Sequence changes in a minibinder designed against a Patescibacteria nucleotidyltransferase domain protein

Target, a polymerase beta nucleotidyltransferase domain-containing protein from the Patescibacteria group: MIKRKYLKEITKTICRIQPNKNAQFFIYGSSLIKKRFGDVDLGIMGDVKKVDIIKLKEEFTNSTLPYFVDVVNFNTASKAFKENVFNKKIVWIKP

Starting design, a 68-residue minibinder: SLKKELKRLDKLYKIVEKLIKKGKPLKAKQEYKDYVAETQDEDMDNPEVIEKHRTIRKLIDKAIKAAQ

A model of the two together, with the target as the first chain:
């Protein structure tokens, strides 16, 4: 599972891009469940701008995190994919 | 040990660079993800370890963008 210190760094990174107040962010996938994982999946939904997604991807690549953070826009994701993700563990990030 | 971690990251960098030169930046990204999952580096607070990880990710990301 992902360590708390890295969740805090992801939260700080999201705060730095100053997202709209109705934008929603959450962690999903293997980093919450498995002992061994190679990346972190970050879901974005709600009132999110394309430019903010681009900025966030850049910030994660340049960060001190030891992982890629794969950013996925859930506003455009399929219903089946969303259902599979939300039926499993997620961690909401409040910037 | 820190010395062993830094040597493994140097080896990974060379693998990533070779794959990028072959036009395979997505495979390079997967190699990095596999490394992270398998090694679970212990000295992640060390600035040299952090910088090597960041350098590898930047190289991969730049190569993926260039291929688009």
């Amino acid at each position: 599972m992902i360590k708390r210190k890295y969740l805090k760094e992801i939260t700080k990174t999201i705060c730095r891009i100053q997202p709209n107040k109705n934008a929603q962010f959450f962690i999903y996938g293997s980093s919450l469940i498995k002992k061994r994982f190679g990346d972190v999946d970050l879901g974005i939904m709600g009132d999110v701008k394309k430019v903010d997604i681009i900025k966030l991807k850049e910030e994660f690549t340049n960060s001190t995190l030891p992982y890629f953070v794969d950013v996925v826009n859930f506003n455009t994701a399929s219903k089946a994919f969303k259902e599979n993700v939300f039926n499993k563990k997620i961690v909401w990030i409040k910037p | 040990s820190l010395k062993k971690e830094l040597k493994r990251l140097d080896k990974l960098y060379k693998i990533v660079e070779k794959l990028i030169k072959k036009g395979k930046p997505l495979k390079a990204k997967q190699e990095y993800k596999d490394y992270v999952a398998e090694t679970q580096d212990e000295d992640m607070d060390n600035p040299e370890v952090i910088e090597k990880h960041r350098t590898i990710r930047k190289l991969i990301d730049k190569a993926i963008k260039a291929a688009q």

The site comprised two target segments, the Arg36–Asp39 loop and the stretch from Phe60 to Asp70, together with residues near the N-terminus. From binder helix 2, Lys29 and Lys33 reached an acidic patch formed by target Asp39 and Asp70, while Tyr32 and Val36 lay against target Tyr67. From binder helix 3, Arg54 and Arg57 hydrogen-bonded to the target backbone between Asn62 and Leu65.

All structures and mutation effects were inferred from computational predictions rather than measured. Mutations came in pairs, so explanations involving either one alone remained tentative.

In trial 1, the Val36→Thr and Ala37→Gln changes were predicted to be neutral for binding, and the starting design remained the running best. Threonine traded valine's packing against target Gly38 and Tyr67 for a hydrogen bond to the Gly38 backbone. Glutamine stayed against target Phe37 and added contact with target Arg36, which also paired with binder Asp41. The polar gains may have offset the lost packing.

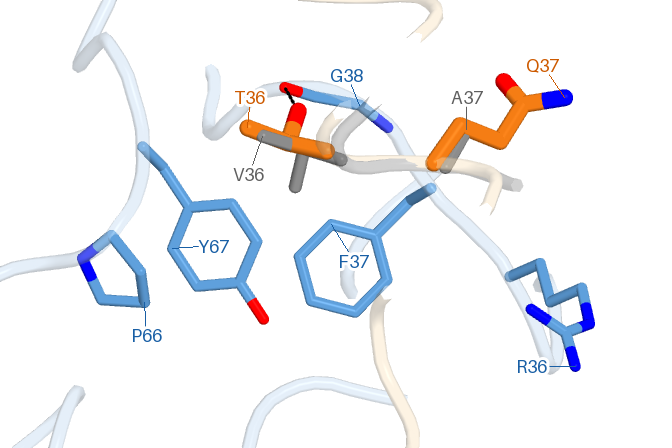
Val36→Thr and Ala37→Gln near target Arg36, Phe37, Gly38 and Tyr67, with old side chains gray, new ones orange and target residues blue. Here and below, any dashes link polar atoms that lie close in one sampled model; a bond that most other predictions lack is treated as absent in the text.

Carrying Lys33→Phe and Arg54→Lys, the modelled complex of trial 2 appeared far less stable than the running best. Phenylalanine still lay against target Gly38 and Asp39 but could not form lysine's salt bridges to Asp39 and Asp70. Binder Lys54 kept the hydrogen bond to the backbone of target Asn62 but lost that to Ser63. A hydrophobic ring may have been a poor neighbour for the carboxylates.

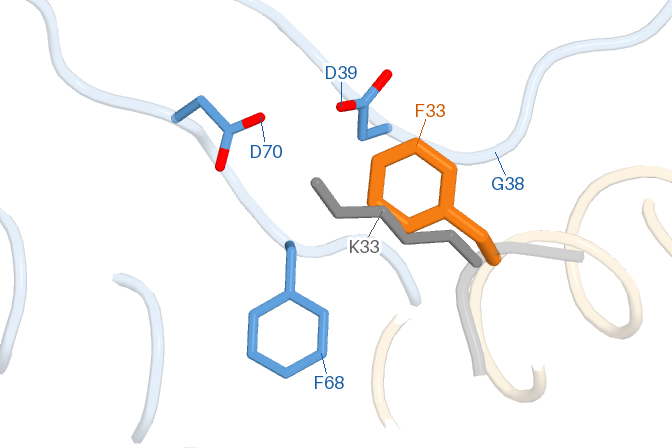
Lys33→Phe beside target Gly38, Asp39 and Asp70.

With Lys33→Arg and Arg57→Lys in trial 3, predicted binding stayed about where it was. Binder Arg33 paired with target Asp39 but not Asp70, and binder Lys57 bonded to the target backbone at Phe60 and Leu65 instead of Ser63 and Leu65. Both remained long, positive hydrogen-bond donors, which probably eased the exchange.

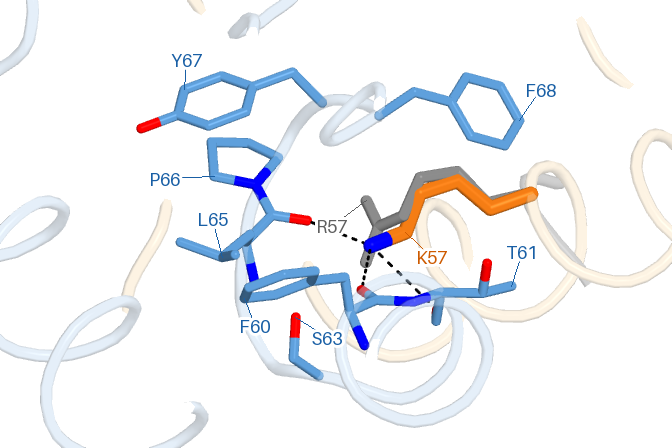
Arg57→Lys beside target Phe60, Ser63, Leu65 and Phe68.

In trial 4, Lys29→Leu and Glu38→Lys were predicted to hurt binding severely. Leucine preserved contact with target Phe68 but gave up the salt bridge to Asp70, and binder Arg57 and Ile60 came away from that ring. Binder position 38, previously marginal, gained a backbone hydrogen bond to target Arg36, although its new positive charge may have been unwelcome there.

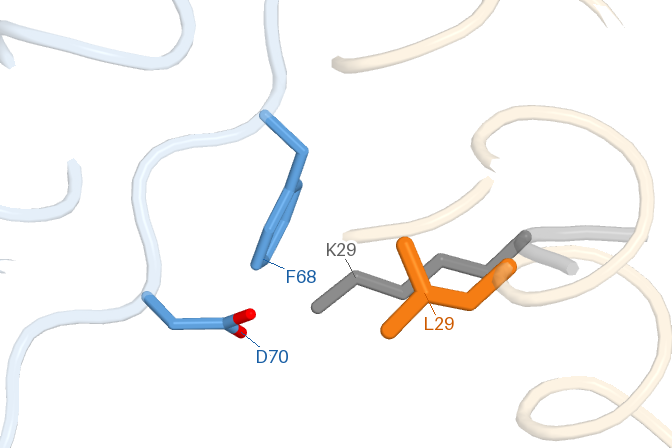
Lys29→Leu beside target Phe68 and Asp70.

Carrying Tyr32→Ile and Val36→Leu, the computed complex of trial 5 appeared much less stable than the running best. Isoleucine still met target Phe68 but lacked tyrosine's contact with Tyr67 and its hydrogen bond to the Pro66 backbone. Leucine lay against target Pro66 and Tyr67, away from Gly38. Loss of the ring, extra bulk at binder position 36, or both could have spoiled the fit.

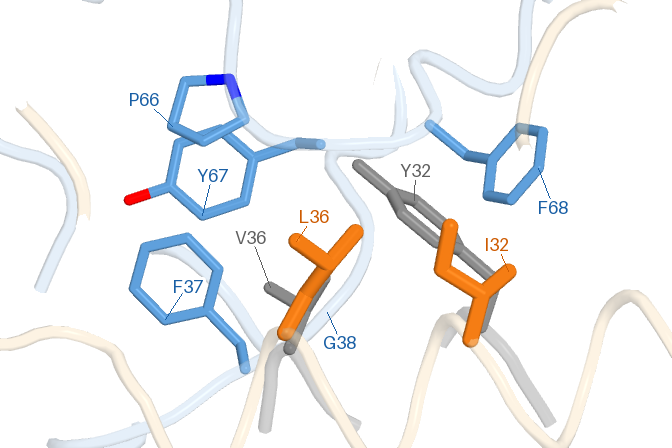
Tyr32→Ile and Val36→Leu beside target Gly38, Pro66, Tyr67 and Phe68.

When it came to Val36→Leu and Arg57→Ser in trial 6, predicted binding got far worse. The binder could not be placed reliably, so no new contacts could be read. Serine was presumably too short to reach the target backbone as arginine had, and leucine again enlarged the side chain next to target Gly38.

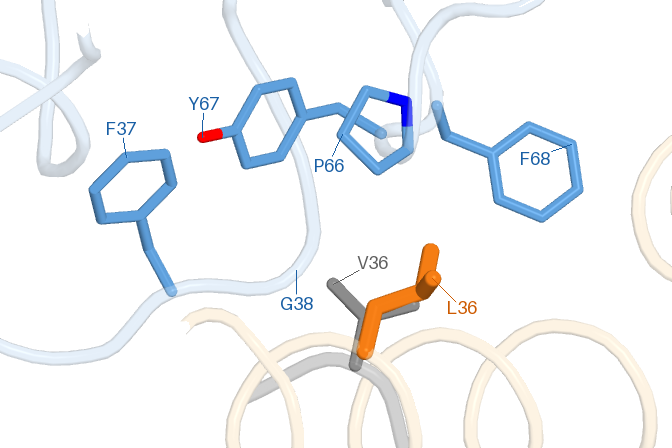
Val36→Leu with target Phe37, Gly38 and Tyr67.

The Lys29→Met and Val36→Tyr changes of trial 7 hurt predicted binding greatly and also left the binder's placement uncertain. Uncharged methionine could not replace the salt bridge to target Asp70, and tyrosine may have overfilled the space valine occupied against target Gly38 and Tyr67.

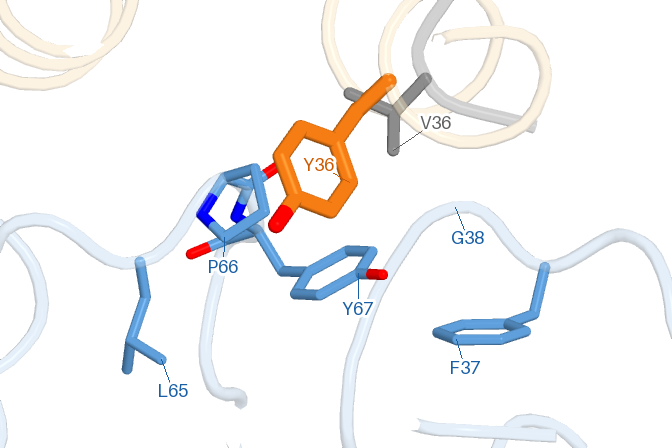
Val36→Tyr, laid onto the earlier design's pose, near target Gly38, Pro66 and Tyr67.

Carrying Glu38→Asp and Gln40→Val, the modelled complex of trial 8 appeared more stable than the running best. Aspartate, like glutamate, only grazed target Arg36. In the binder loop, however, a glutamine that had skimmed the target gave way to a valine resting on target Phe37 and Tyr67, and binder Val36 gained contact with target Pro66. This nonpolar packing plausibly helped, even though binder Arg54 lost its bond to target Ser63. Both mutations were carried forward.

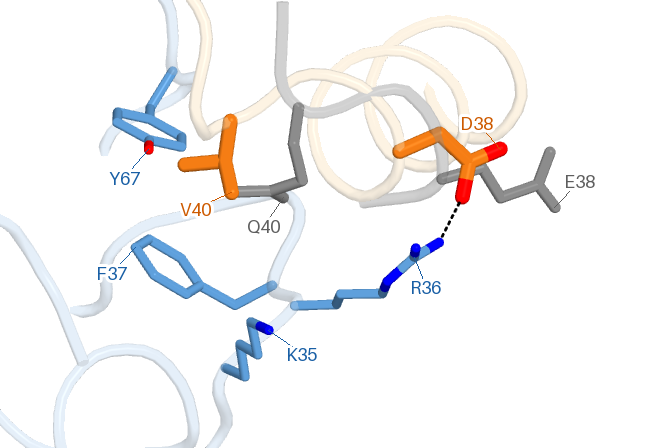
Glu38→Asp and Gln40→Val near target Lys35, Arg36, Phe37 and Tyr67.

With Tyr32→Arg and Asp38→Tyr in trial 9, predicted binding became much worse. Arginine reproduced the contacts with target Pro66 and Phe68, and the new tyrosine made a backbone hydrogen bond to target Arg36. Binder Val40 left target Phe37, while binder Asp41 paired with target Lys3. These modest differences did not explain so large a decline.

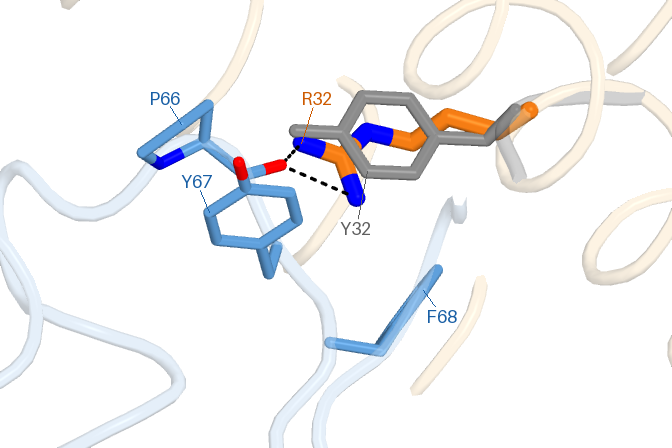
Tyr32→Arg beside target Pro66, Tyr67 and Phe68.

In trial 10, Val36→Thr and Arg57→Val were predicted to weaken binding sharply. Valine touched target Tyr67 and Phe68 but could not supply arginine's hydrogen bonds to the backbone of Thr61, Ser63 and Leu65. The binder shifted, and its Lys33 lost the salt bridge to target Asp70. Threonine, again bonded to target Gly38, had been tolerated in trial 1, making the missing arginine the likelier cause.

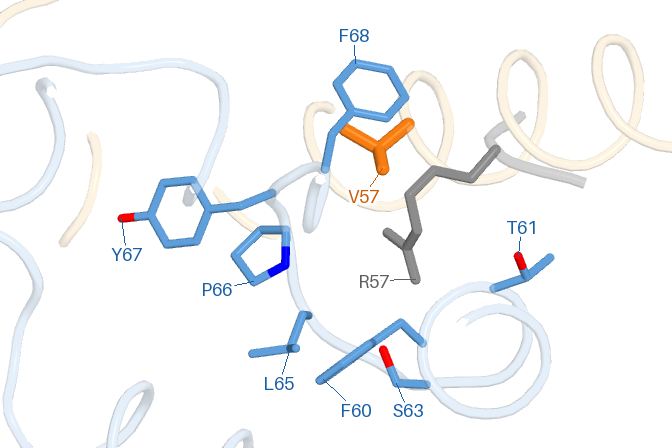
Arg57→Val beside target Thr61, Ser63, Leu65, Tyr67 and Phe68.

Carrying Tyr32→Phe and Lys33→Glu, the computed complex of trial 11 appeared about as stable as the running best, which was retained. Phenylalanine stayed on target Phe68 without the hydrogen bond to Pro66, suggesting that the ring mattered more than the hydroxyl. Glutamate kept the packing against target Gly38 and Asp39 but put negative charge near Asp39 and Asp70. This unexpected tolerance argued that lysine's salt bridges here were dispensable.

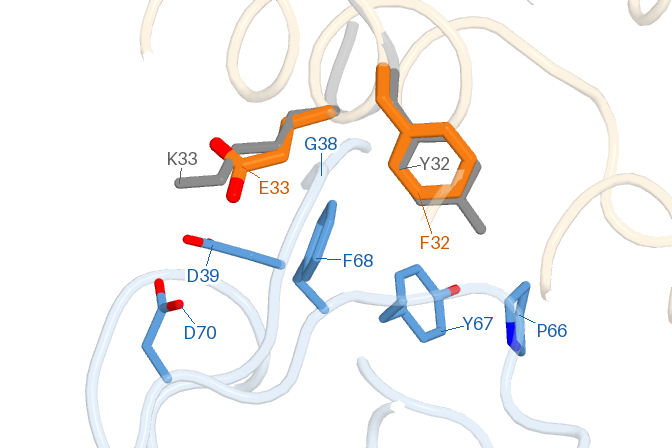
Tyr32→Phe and Lys33→Glu beside target Asp39, Pro66, Phe68 and Asp70.

When it came to Arg54→Gln and Lys58→Arg in trial 12, predicted binding got better. Glutamine hydrogen-bonded to the target backbone at Ser63 as well as Asn62, whereas the outgoing arginine had bonded only to Asn62. Binder Arg58 kept lysine's hydrogen bond to target Asn62 and leaned on Thr61. A closer polar fit may have outweighed the packing lost between binder Val36 and target Pro66, and between binder Val40 and target Phe37. Both mutations joined the running best.

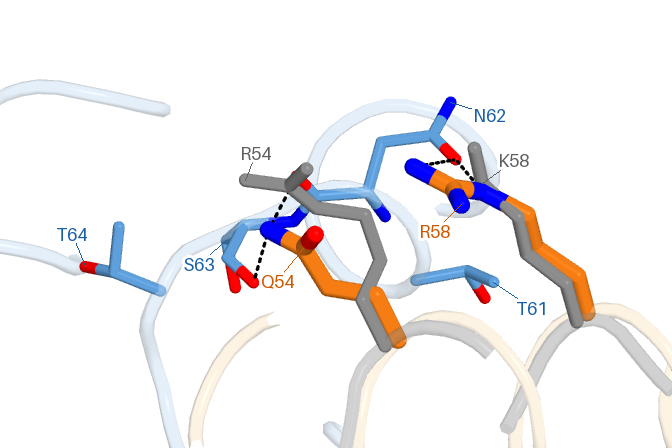
Arg54→Gln and Lys58→Arg beside target Thr61, Asn62 and Ser63.

The Asp38→Trp and Gln54→His changes of trial 13 hurt predicted binding. Tryptophan added packing against target Arg36, but histidine merely rested on target Asn62, without glutamine's hydrogen bonds. Its rigid ring may have been unable to aim a donor at the backbone. Binder Lys33 and Arg57 also lost their links to target Asp70 and Thr61, respectively.

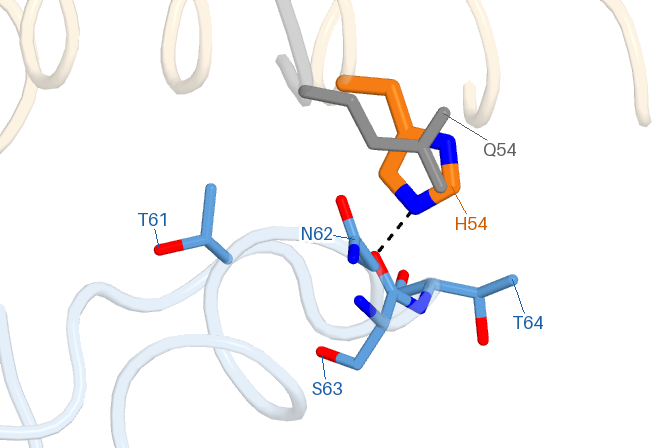
Gln54→His beside target Asn62 and Ser63.

Carrying Gln54→Asn and Asp61→Ile, the modelled complex of trial 14 appeared less stable than the running best. Asparagine, one methylene shorter, apparently could not bring its amide to the backbone of target Asn62 and Ser63. Isoleucine exchanged a hydrogen bond to target Thr61 for contact with Phe68, and binder Lys29 and Lys33 both disengaged from target Asp70.

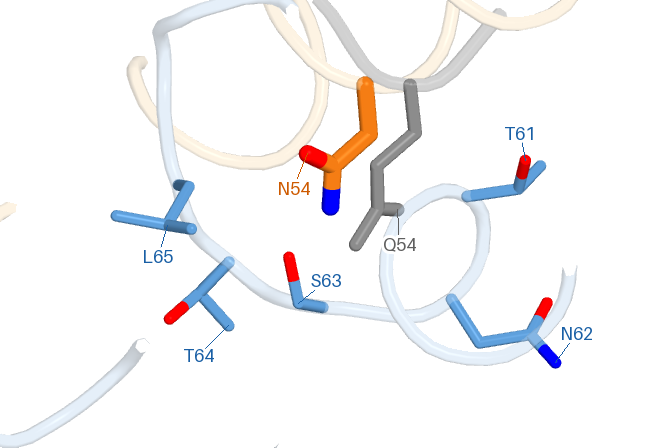
Gln54→Asn beside target Asn62, Ser63 and Leu65.

With Ala37→Ile and Gln54→Glu in trial 15, predicted binding got far worse. Isoleucine extended alanine's contact with target Phe37 to Arg36 and Gly38, but glutamate scarcely met the target. Although similar to glutamine in length, a carboxylate cannot donate hydrogen bonds to backbone carbonyls, which may have contributed to the decline.

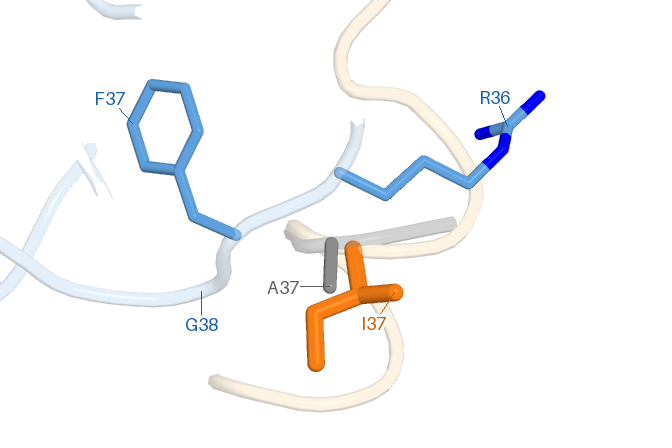
Ala37→Ile beside target Arg36, Phe37 and Gly38.

In trial 16, Lys33→Arg and Ile50→Val were predicted to be neutral for binding and were not kept. Arginine again paired with target Asp39 but not Asp70, and valine covered target Thr64 as isoleucine had. Both conservative exchanges largely preserved the local chemistry.

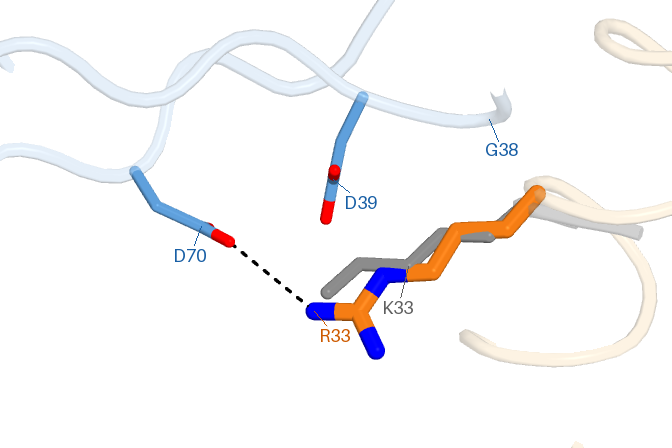
Lys33→Arg beside target Gly38, Asp39 and Asp70.

Carrying Lys33→Leu and Ala37→Leu, the computed complex of trial 17 appeared far less stable than the running best, and no dependable binding geometry emerged. As in trial 2, a nonpolar side chain may have suited the target's acidic patch poorly. Leucine in place of alanine could also have crowded target Phe37.

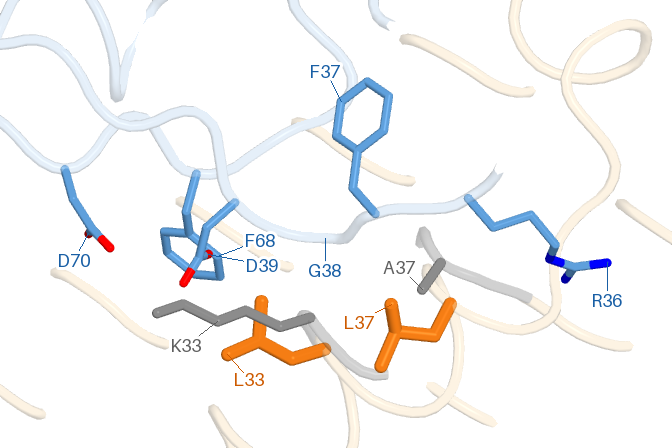
Lys33→Leu and Ala37→Leu with target Phe37, Gly38, Asp39 and Asp70.

When it came to Asp38→Phe and His53→Met in trial 18, predicted binding stayed roughly level, and the running best stood. Phenylalanine retained the backbone hydrogen bond that aspartate now made to target Arg36, an interaction needing no particular side chain. Methionine took over histidine's contact with target Pro66.

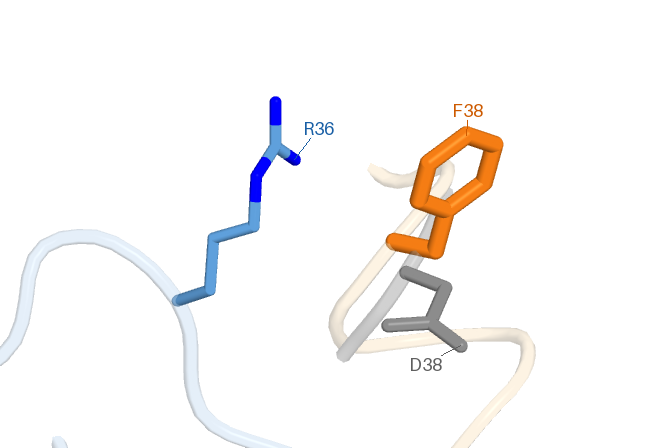
Asp38→Phe beside target Arg36.

In trial 19, Val36→Ile and Ala37→Val were predicted to hurt binding. Isoleucine kept the contacts with target Gly38 and Tyr67, while the new valine stayed on target Phe37 and added a backbone hydrogen bond to Arg36. The contacts did not account for the loss, although extra bulk against this loop was a possible cause.

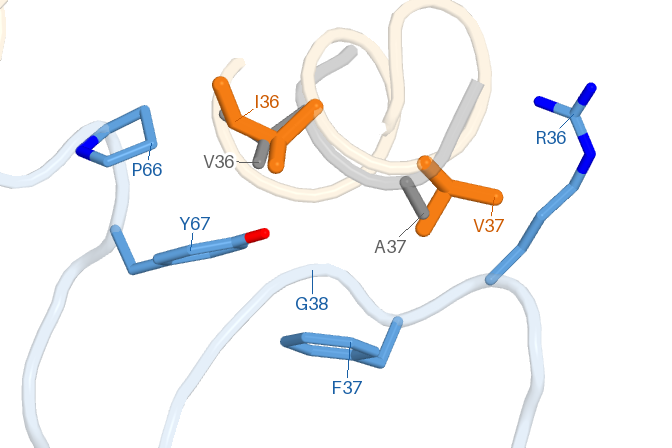
Val36→Ile and Ala37→Val beside target Arg36, Phe37, Gly38 and Tyr67.

The best design overall came from trial 12 and carried Glu38→Asp, Gln40→Val, Arg54→Gln and Lys58→Arg. Its interface was modelled with confidence, and it was predicted to bind far better than the starting design.

Final design: SLKKELKRLDKLYKIVEKLIKKGKPLKAKQEYKDYVADTVDEDMDNPEVIEKHQTIRRLIDKAIKAAQ

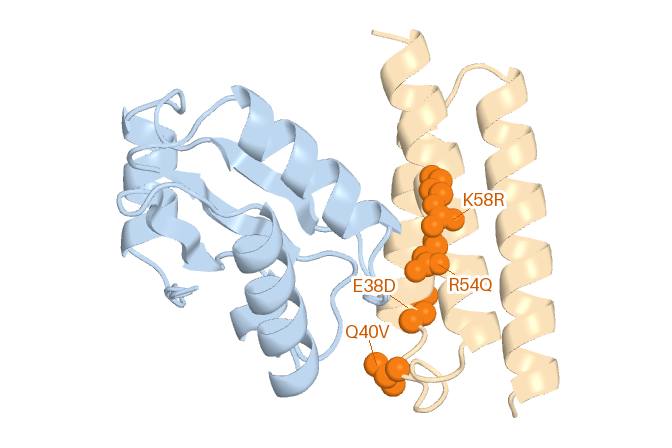
The whole final complex, with the target pale blue, the binder pale orange and side chains that differ from the start as orange spheres.

Taken together, the predictions favored long hydrogen-bond donors on binder helix 3, facing the target from Thr61 to Leu65: glutamine at position 54, arginine at 58, and arginine at 57, where lysine was also tolerated. On binder helix 2, they favored an aromatic ring at 32 against target Phe68, lysine at 29 spanning target Phe68 and Asp70, and a residue no larger than valine or threonine at 36 beside target Gly38. Binder position 33 accepted long side chains of either charge, and position 37 accepted alanine or glutamine. Valine at binder position 40 accompanied an improvement, while positions 38, 50 and 53 allowed some variation.

With the caveat that no mutation was tested alone, the predictions disfavored hydrophobic replacements at binder positions 29 and 33, loss of the ring at 32, larger hydrophobic residues at 36 and 37, short side chains at 57, and histidine, asparagine, glutamate or possibly lysine at 54.